# Fitting an antibody Fv to a GntR-type helix-turn-helix protein

The target is an HTH gntR-type domain-containing protein from Nocardiopsis ansamitocini, possibly just one domain of it.

Target sequence: MVSGAPIAVSSPGGTDALTGRLKGWSAGPGALYRKLAAALARLVEEGSLAKGERLPSERVLATALGISRTTVVAAYNELRAAGVLDGRKGSGARVDRHR

Starting antibody Fv: VH: QVQLVQSGAEVKKPGASVKVSCETSGYTFTSYGYSWVRQAPGHGLEWMGWIVPKFGITNYAQKLQGRVTMTTDTSTSTAYMELRSLRSDDTAVYYCARIYFPDFTLDYWGQGTLVTVSS VL: DIQMTQSPSSVSASVGDRVTITCRASQGIDDDLAWFQHKPGKAPKLLIYAADNLESGVPSRFSGSGSGTDFTLTISSLQPEDFATYYCQQNYLDWHTFGQGTRLEIK

The two are predicted to dock like this:
């Protein structure tokens, strides 16, 4: 139990709490969207992002991280393809509840 | 009033380094990113890379990897670009530009800094 | 890397003419395309962002269109002050490359 407490992303300050848990996410070589996807997947795996939790919109997270909207879109799409985020139409950026 | 004011022209020898500053005013420095763009004589605009001070995120053009470093100093609201191992084809006007999120648009530009590399 | 190809390389036109400049991306970039005007001795000036959004203070004779890979800048009625080189720039993902430029000369 070394992972941090669950992040209440939809609460006030939730985006800032999420970006705080992403500290260091961009380190190392490779495309930013892949590193962001990996960091978010790690937070889901360790329970910091709970099943069913809604992540910030692509524009909100892009502004909060200081990266392009399309980098976040690509990261979220990679997470949907991997089953980390719900892939159903209209589900938004929500952590899959059935994993 | 948004302003980006760059350091003055420089003349360098091949193999040297140059560090161009971009001092900003009229807005909150850390709410934006900074892109560097250059134009060699007779050529078009060439993107060099960008930096986001809030998280220290950088991205550099592939051809410049290993030779360029972009930094910021939030206490002076200044962005910097350092280019090492200068060659004659690095002679150019170097611009800094402010990045507006999330569309990553370059909405305000510095006046440009001429860097001449000659033996 | 996403390559941006502009055409034509140069265009000569008269005041009052409609001018169209195109930009093609080597892969899909959604609407992440900006247009810049660049005059000698001055910094580039943002005209259009996100393919079709006019930047504040830019005359309405400038317009942009397109998405995916094919983009167009249009000047509906050319003015003497529009003599410049025009660049597209993609800002999709991490690398933000410029097209090679289109020089607009007024007859």
């Amino acid at each position: 139990m070394v992972s941090g407490a669950p992040i209440a992303v939809s609460s006030p300050g939730g985006t800032d709490a999420l970006t705080g848990r992403l500290k260091g996410w961009s380190a190392g070589p490779g495309a930013l969207y892949r590193k962001l996807a990996a960091a978010l997947a790690r937070l889901v795996e360790e329970g910091s992002l709970a099943k069913g939790e809604r992540l910030p919109s692509e524009r909100v997270l892009a502004t909060a991280l200081g990266i392009s909207r399309t980098t976040v879109v690509a990261a979220y799409n990679e997470l949907r393809a991997a089953g980390v985020l719900d892939g159903r139409k209209g589900s938004g950026a929500r952590v899959d509840r059935h994993r | 009033q948004v302003q980006l004011v760059q350091s003055g022209a420089e003349v360098k020898k091949p193999g040297a380094s140059v560090k161009v500053s971009c001092e900003t005013s009229g807005y909150t420095f850390t709410s934006y990113g900074y892109s560097w763009v250059r134009q060699a004589p007779g050529h078009g605009l060439e993107w060099m890379g960008w930096i986001v001070p809030k998280f220290g995120i950088t991205n550099y053009a592939q051809k410049l990897q290993g030779r360029v470093t972009m930094t910021t100093d939030t206490s002076t609201s200044t962005a910097y670009m350092e280019l090492r191992s200068l060659r004659s084809d690095d002679t150019a006007v170097y611009y800094c530009a402010r990045i507006y999120f999330p569309d990553f648009t370059l909405d305000y530009w510095g006046q440009g800094t001429l860097v001449t590399v000659s033996s | 890397d996403i390559q941006m190809t502009q055409s034509p390389s140069s265009v000569s036109a008269s005041v009052g003419d409609r001018v169209t400049i195109t930009c093609r991306a080597s892969q899909g970039i959604d609407d992440d395309l900006a247009w810049f005007q660049h005059k000698p001795g001055k910094a580039p000036k943002l005209l259009i962002y996100a393919a079709d959004n006019l930047e504040s203070g830019v005359p309405s004779r400038f317009s942009g269109s397109g998405s995916g890979t094919d983009f167009t800048l249009t000047i509906s009625s050319l003015q003497p002050e529009d003599f410049a080189t025009y660049y597209c720039q993609q800002n999709y993902l991490d690398w933000h490359t410029f097209g090679q430029g289109t020089r607009l000369e007024i007859k």

The starting site centers on target residues 63 to 70, which run from one helix through a loop into the next. VH CDR-H2 covers the target's Trp25, Leu32, Leu65 and Gly66, CDR-H3 lies along the loop, and VL CDR-L3 reaches Leu32, Tyr33 and Thr70. Aspartates in the binder form salt bridges with the target's Arg59 and Arg69.

All structures and binding outcomes here are computer predictions, with no assay behind them. Numbering is sequential along each chain, and each trial edits the incumbent, the best design so far.

## The heavy-chain loops

Trial 1 combines VH Tyr100→Val, VH Phe101→Tyr and VL Leu93→Asp, and predicted affinity increases. The pose shifts toward the target's N-terminal tail. Val100 meets the target's Gly4, where tyrosine had no steady partner. Tyr101 keeps Gly66, trades Thr63 for Pro6 and forms a backbone hydrogen bond with Ala5.

VL Asp93 gives up leucine's packing on the target's Tyr33 and Thr70, along with a hydrogen bond, and CDR-H3 loses its Arg59 salt bridge and its hydrogen bond to Arg69. CDR-H2 gains contacts, however. Gripping the tail may help repay the losses, though no single edit can take the credit. All three carry forward.

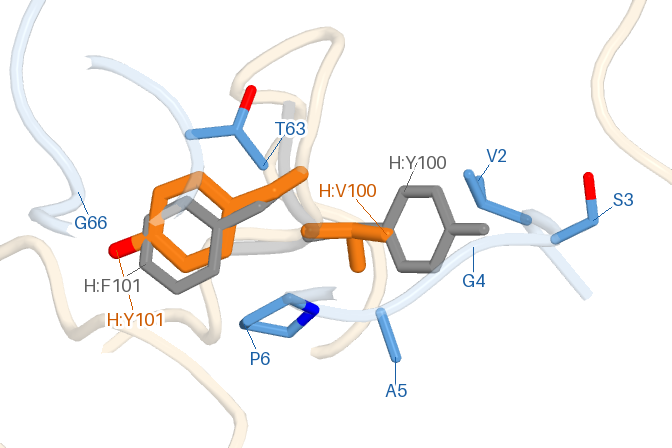
VH Phe101→Tyr and Tyr100→Val near target Gly4, Ala5, Pro6 and Gly66, with the old binder laid onto the new pose (old side chains gray, new ones orange, target residues blue). Only one of the repeated predictions is pictured each time, with dashes for its possible hydrogen bonds; the discussion ignores those that don't recur across predictions.

Trial 2, VH Ile57→Val, outperforms the incumbent in silico and is kept. Shorter by one carbon, valine still rests on the target's Trp25, Ser26 and Leu32 but no longer reaches Leu65 or Ile67. Two CDR-H3 contacts with the tail also drop out. Lost contacts don't explain a gain, but isoleucine may crowd this spot.

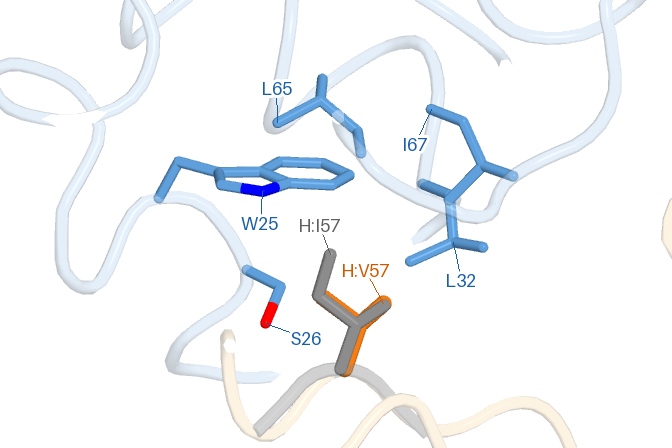
VH Ile57→Val with target Trp25, Ser26, Leu32, Leu65 and Ile67.

Trial 3 makes VH Ser31→Gly, Phe55→Leu and Asp103→Glu, and predicted affinity rises. Leu55 leans on the target's Lys23, whose long carbon chain suits a nonpolar neighbor, whereas phenylalanine lay against Thr19 and Leu65. Gly31 and Glu103 graze the tail at Pro6 and Ser3, where their predecessors made no steady contact. The three are adopted together, their shares unknown.

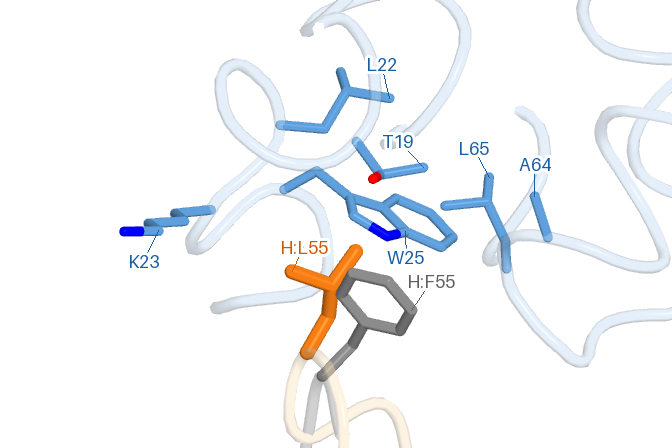
VH Phe55→Leu among target Thr19, Lys23 and Leu65.

## Around the target's Ser68, and out to CDR-L2

With VH Gly56→Ala, VH Phe104→Ser and VL Asp93→Glu, trial 4 underperforms in silico. Ser104 loses the ring's contacts with the target's Gly66 and Ile67, and VH Trp50 also comes off Ile67. Positions 56 and 93 only brush the target, before and after. The cause could be lost packing or an altered loop shape, and none of the edits is kept.

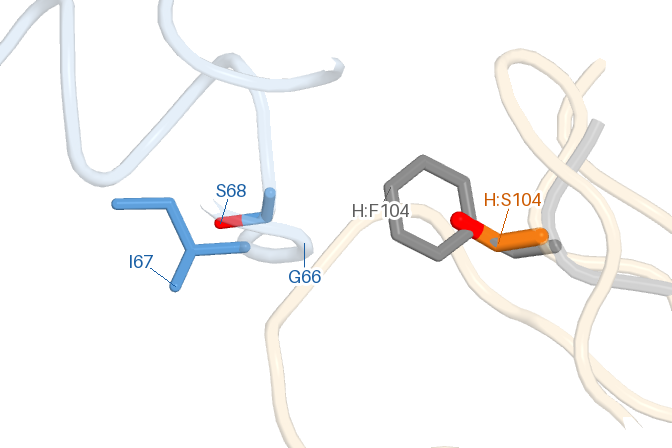
VH Phe104→Ser beside target Gly66, Ile67 and Ser68.

Trial 5 is VL Asp94→Ser, and predicted affinity falls sharply. Aspartate sits against the target's Leu32 and hydrogen bonds to Thr71 and to both the backbone and side chain of Ser68. A carboxylate can accept several such bonds at once, which short, neutral serine probably cannot match. The variant has no reliable pose, so its own contacts are unknown. Asp94 stays.

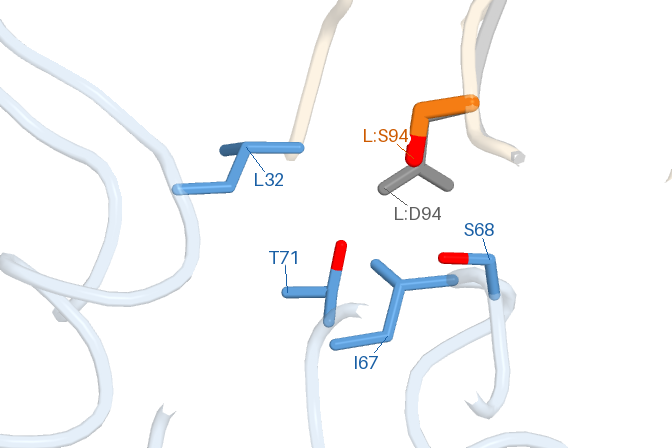
VL Asp94→Ser near target Leu32, Ser68 and Thr71, with the variant laid onto the earlier pose.

In trial 6, VL Ser56→Leu leaves predicted affinity essentially unchanged. Neither residue holds a contact with the target from this CDR-L2 position, so the added hydrophobic surface seems to have nothing to cover. Serine is retained.

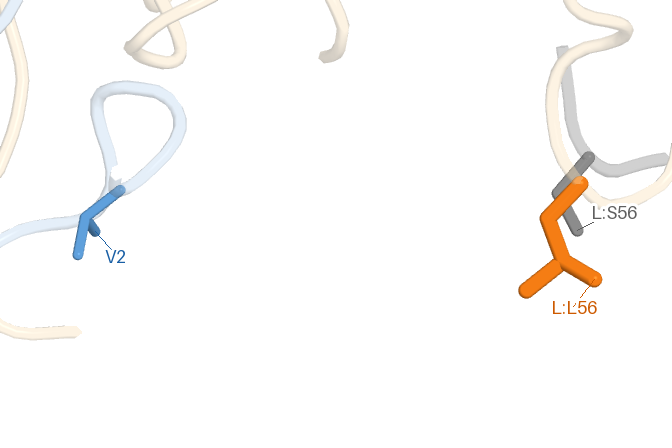
VL Ser56→Leu and target Val2.

## CDR-H2 and its neighbors

Trial 7 tries the reversal VH Val57→Ile, which underperforms badly in silico. Isoleucine keeps the target's Trp25 and Ser26 and reaches Leu65 and Ile67 again, while VH Leu55 also picks up Leu65. As in trial 2, the smaller residue does better with fewer contacts, which supports the idea of crowding. Valine remains.

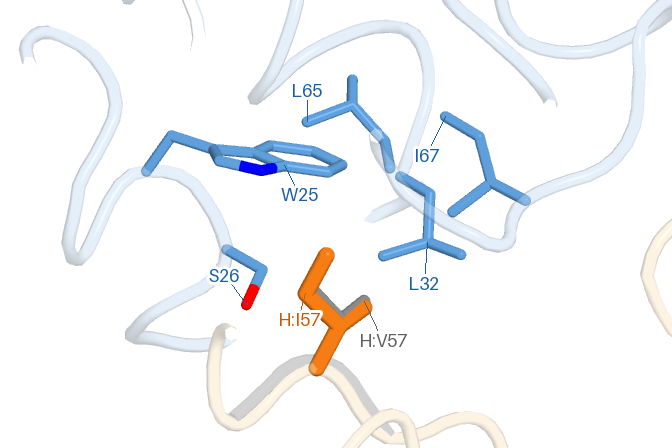
VH Val57→Ile with target Trp25, Ser26, Leu65 and Ile67.

VH Val52→Ile, in trial 8, brings a large decrease in predicted affinity. Valine sits against the target's Gly66, and since glycine has no side chain, that means a close approach to the backbone. One more carbon may be too much, although the variant yields no trustworthy pose to check. The edit is dropped.

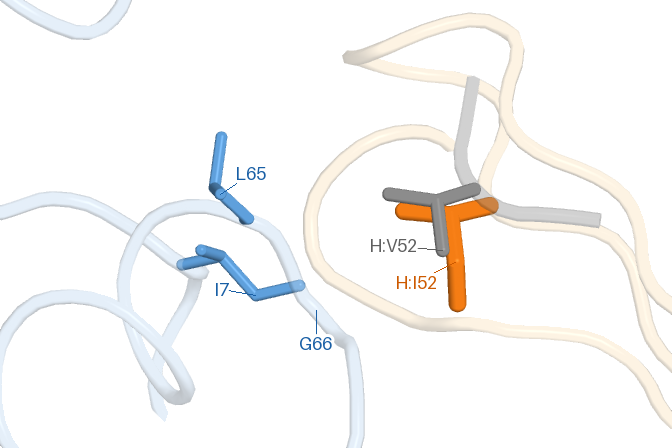
VH Val52→Ile near target Ile7, Leu65 and Gly66.

Trial 9 restores a ring with VH Leu55→Phe and performs about as well as the incumbent in silico. The side chain exchanges the target's Lys23 for Thr19 and Leu65. Meanwhile, VH Val57 gains Leu32 and VH Trp50 loses Ile67. Either hydrophobic residue appears to serve, so position 55 probably does not explain trial 3's gain. Leucine stays.

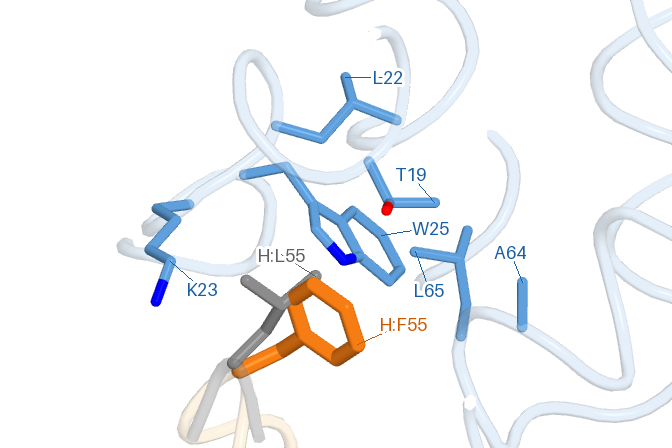
VH Leu55→Phe among target Thr19, Lys23 and Leu65.

## The rim and center of the site

Predicted affinity drops steeply in trial 10, VH Pro102→Ala. Proline only skims the target's Thr63, too little contact to explain the loss, and the variant cannot be placed with confidence. Proline restricts the backbone, so it may hold CDR-H3 in shape. It is left in place.

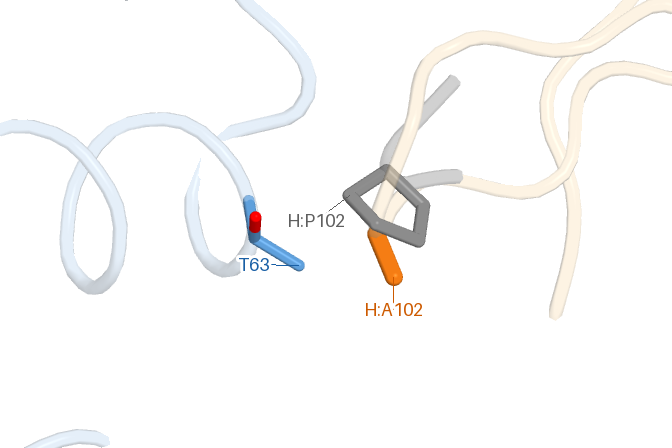
VH Pro102→Ala beside target Thr63.

Trial 11, VL Tyr92→Met, underperforms in silico. Tyrosine's packing against the target's Thr70 gives way to a backbone hydrogen bond with the same residue. A flat ring plausibly covers threonine better than a flexible chain does, and tyrosine is kept.

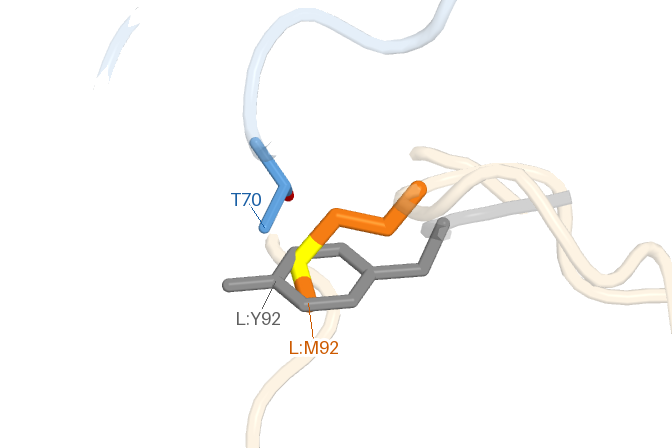
VL Tyr92→Met beside target Thr70.

Trial 12 introduces VH Val52→Trp, and predicted affinity decreases greatly. Tryptophan still meets the target's Gly66, adds Leu65 and hydrogen bonds to the backbone of Ala64. But the pose shifts, and VH Phe104 loses Gly66. The large ring seems to find room by displacing the binder, so Val52 stays.

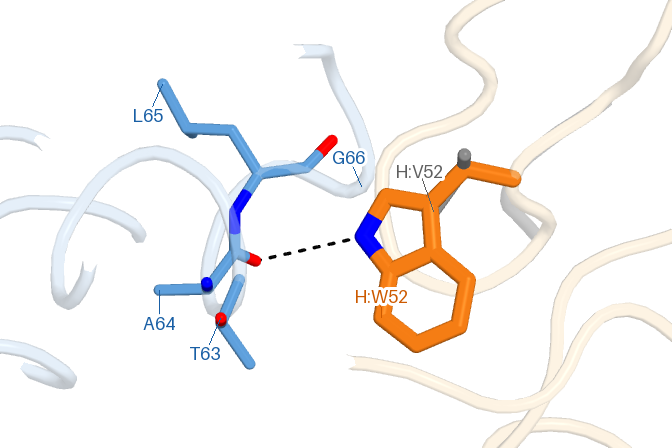
VH Val52→Trp with target Ala64, Leu65 and Gly66.

Trial 13 joins VH Val52→Leu, VL Tyr92→Glu and VL Asp93→Tyr, and heavily underperforms in silico. The binder takes a different pose, with Leu52 on the target's Ile67 instead of Gly66. Glu92 replaces ring packing on Thr70 with a backbone hydrogen bond, and Tyr93 only grazes that residue. The result fits earlier losses at positions 52 and 92 without isolating either, and all three edits are discarded.

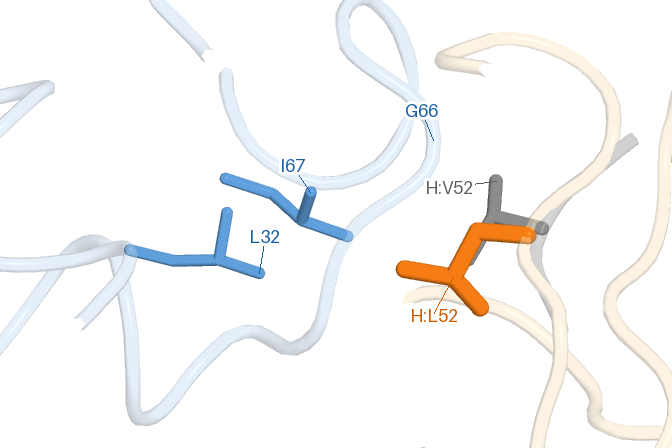
VH Val52→Leu near target Leu32, Gly66 and Ile67, with the old binder laid onto the new pose.

## CDR-H3 between the target's tail and loop

In trial 14, VH Tyr101→Phe lowers predicted affinity by a wide margin. The ring stays on the target's Gly66 and adds Ile7, while VH Trp50 loses Ile67. These small changes hardly explain the drop. The hydroxyl evidently matters, perhaps by suiting a partly exposed position, and tyrosine is retained.

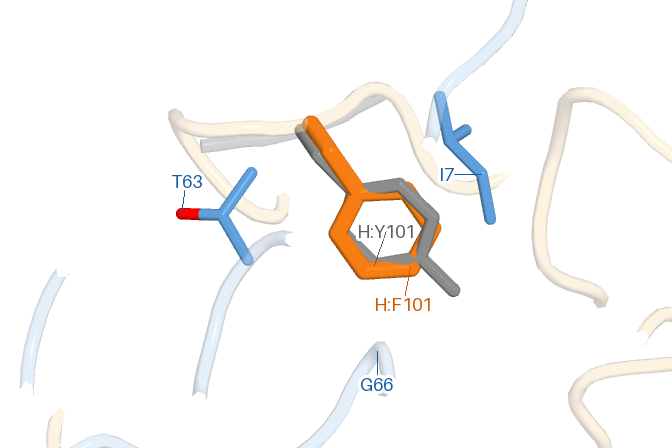
VH Tyr101→Phe with target Ile7, Thr63 and Gly66.

Trial 15 combines VH Leu55→Phe, Val100→Asp and Tyr101→Phe, and predicted affinity is much lower. Phe55 again moves from the target's Lys23 to Thr19 and Leu65, while positions 100 and 101 keep Gly4 and Gly66. VH Val57 gains Leu32, but VH Asn59 loses it and VH Trp50 loses Ile67. Phe101 could account for the decline by itself, so little can be said of Asp100. The incumbent stands.

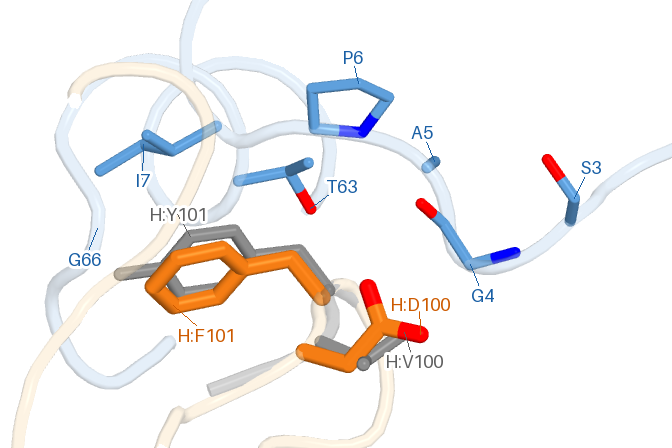
VH Tyr101→Phe and Val100→Asp near target Gly4, Ile7 and Gly66.

Trial 16, VH Phe104→Arg, outperforms in silico and becomes the incumbent. Phenylalanine lay against the target's Gly66 and Ile67, whereas arginine has no lasting contact, so the contacts don't explain the gain. A flexible, water-loving side chain may let the loop settle better. The ring is dispensable, which weakens lost packing as the explanation for trial 4.

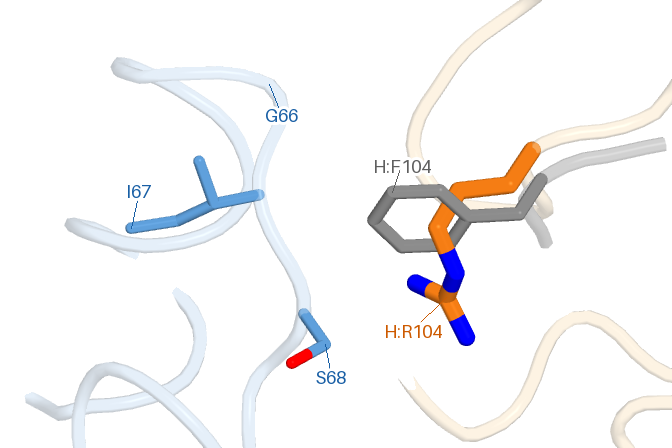
VH Phe104→Arg beside target Gly66, Ile67 and Ser68.

With VH Val52→Ile, VH Tyr101→Phe and VL Tyr49→Arg, trial 17 underperforms severely in silico. Ile52 keeps the target's Gly66. Phe101 retains tyrosine's contacts with Ala5, Ile7 and Gly66, adding Pro6 and a backbone hydrogen bond to Gly4. The framework residue Arg49 presses on Ser3, which tyrosine only brushed. Despite these added contacts, both VH edits have already fared poorly alone and probably do so here. Nothing carries forward.

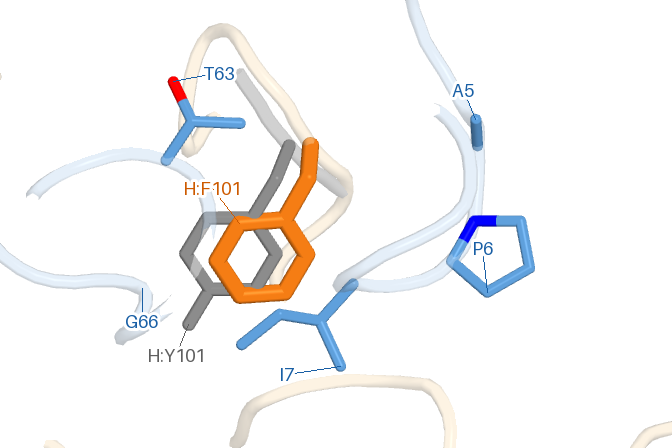
VH Tyr101→Phe with target Ala5, Pro6, Ile7 and Gly66.

Trial 18 makes VH Tyr101→Glu, and predicted affinity decreases markedly. Glutamate rests on the target's Thr63, giving up Ala5, Ile7 and Gly66. VH Gly31, Tyr32 and Val100 also lose hold of the tail, and new contacts from VH Arg104 to Gly66 and Ile67 do not compensate. Polarity without the ring appears insufficient to tie tail and loop together, so Tyr101 stays.

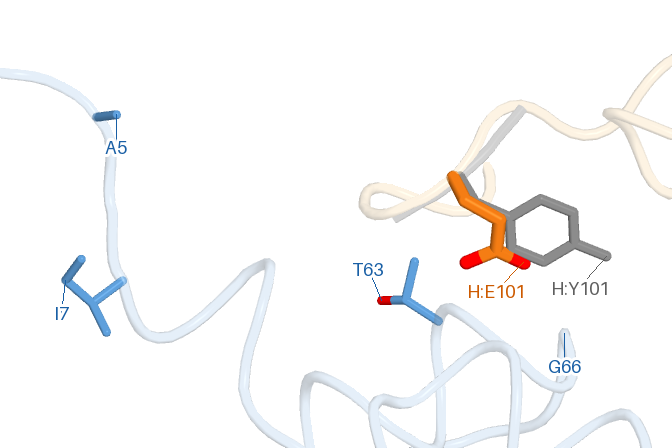
VH Tyr101→Glu with target Ala5, Ile7, Thr63 and Gly66.

## What this target wants

The best design comes from trial 16. It far outperforms the start in silico and has a confidently predicted interface. Its new residues are VH Gly31, Leu55, Val57, Val100, Tyr101, Glu103 and Arg104, plus VL Asp93.

Final sequence: VH: QVQLVQSGAEVKKPGASVKVSCETSGYTFTGYGYSWVRQAPGHGLEWMGWIVPKLGVTNYAQKLQGRVTMTTDTSTSTAYMELRSLRSDDTAVYYCARIVYPERTLDYWGQGTLVTVSS VL: DIQMTQSPSSVSASVGDRVTITCRASQGIDDDLAWFQHKPGKAPKLLIYAADNLESGVPSRFSGSGSGTDFTLTISSLQPEDFATYYCQQNYDDWHTFGQGTRLEIK

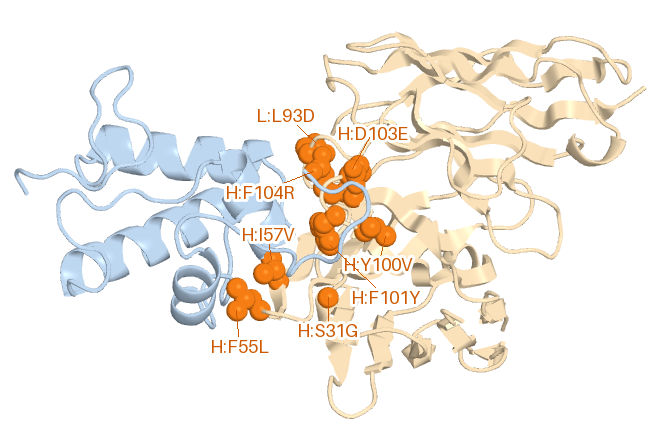
The whole final complex, with the target pale blue, the binder pale orange and side chains that differ from the start as orange spheres.

The predictions favor a binder that holds both the target's N-terminal tail and its Gly66 to Ser68 loop. VH Tyr101 spans the two and seems to need both ring and hydroxyl, with Pro102 probably shaping CDR-H3. VH Gly31, Tyr32, Val100 and Glu103 line the tail through packing and hydrogen bonds, though none is tested alone.

In CDR-H2, the predictions favor compact valines at VH 52, against the target's Gly66, and at VH 57, against Trp25 and Ser26. VH Trp50 and Asn59 cover Leu32. VH 55 accepts leucine or phenylalanine, and VH 104 does better with arginine than with phenylalanine. On VL, they favor the Asp94 carboxylate for the target's Ser68 and Thr71, and the Tyr92 ring for Thr70.

The changes to avoid, by these predictions, are extra bulk at VH 52 or 57 and the loss of VH Tyr101, VH Pro102, VL Tyr92 or VL Asp94. At this site, added contacts are a poor guide to predicted affinity.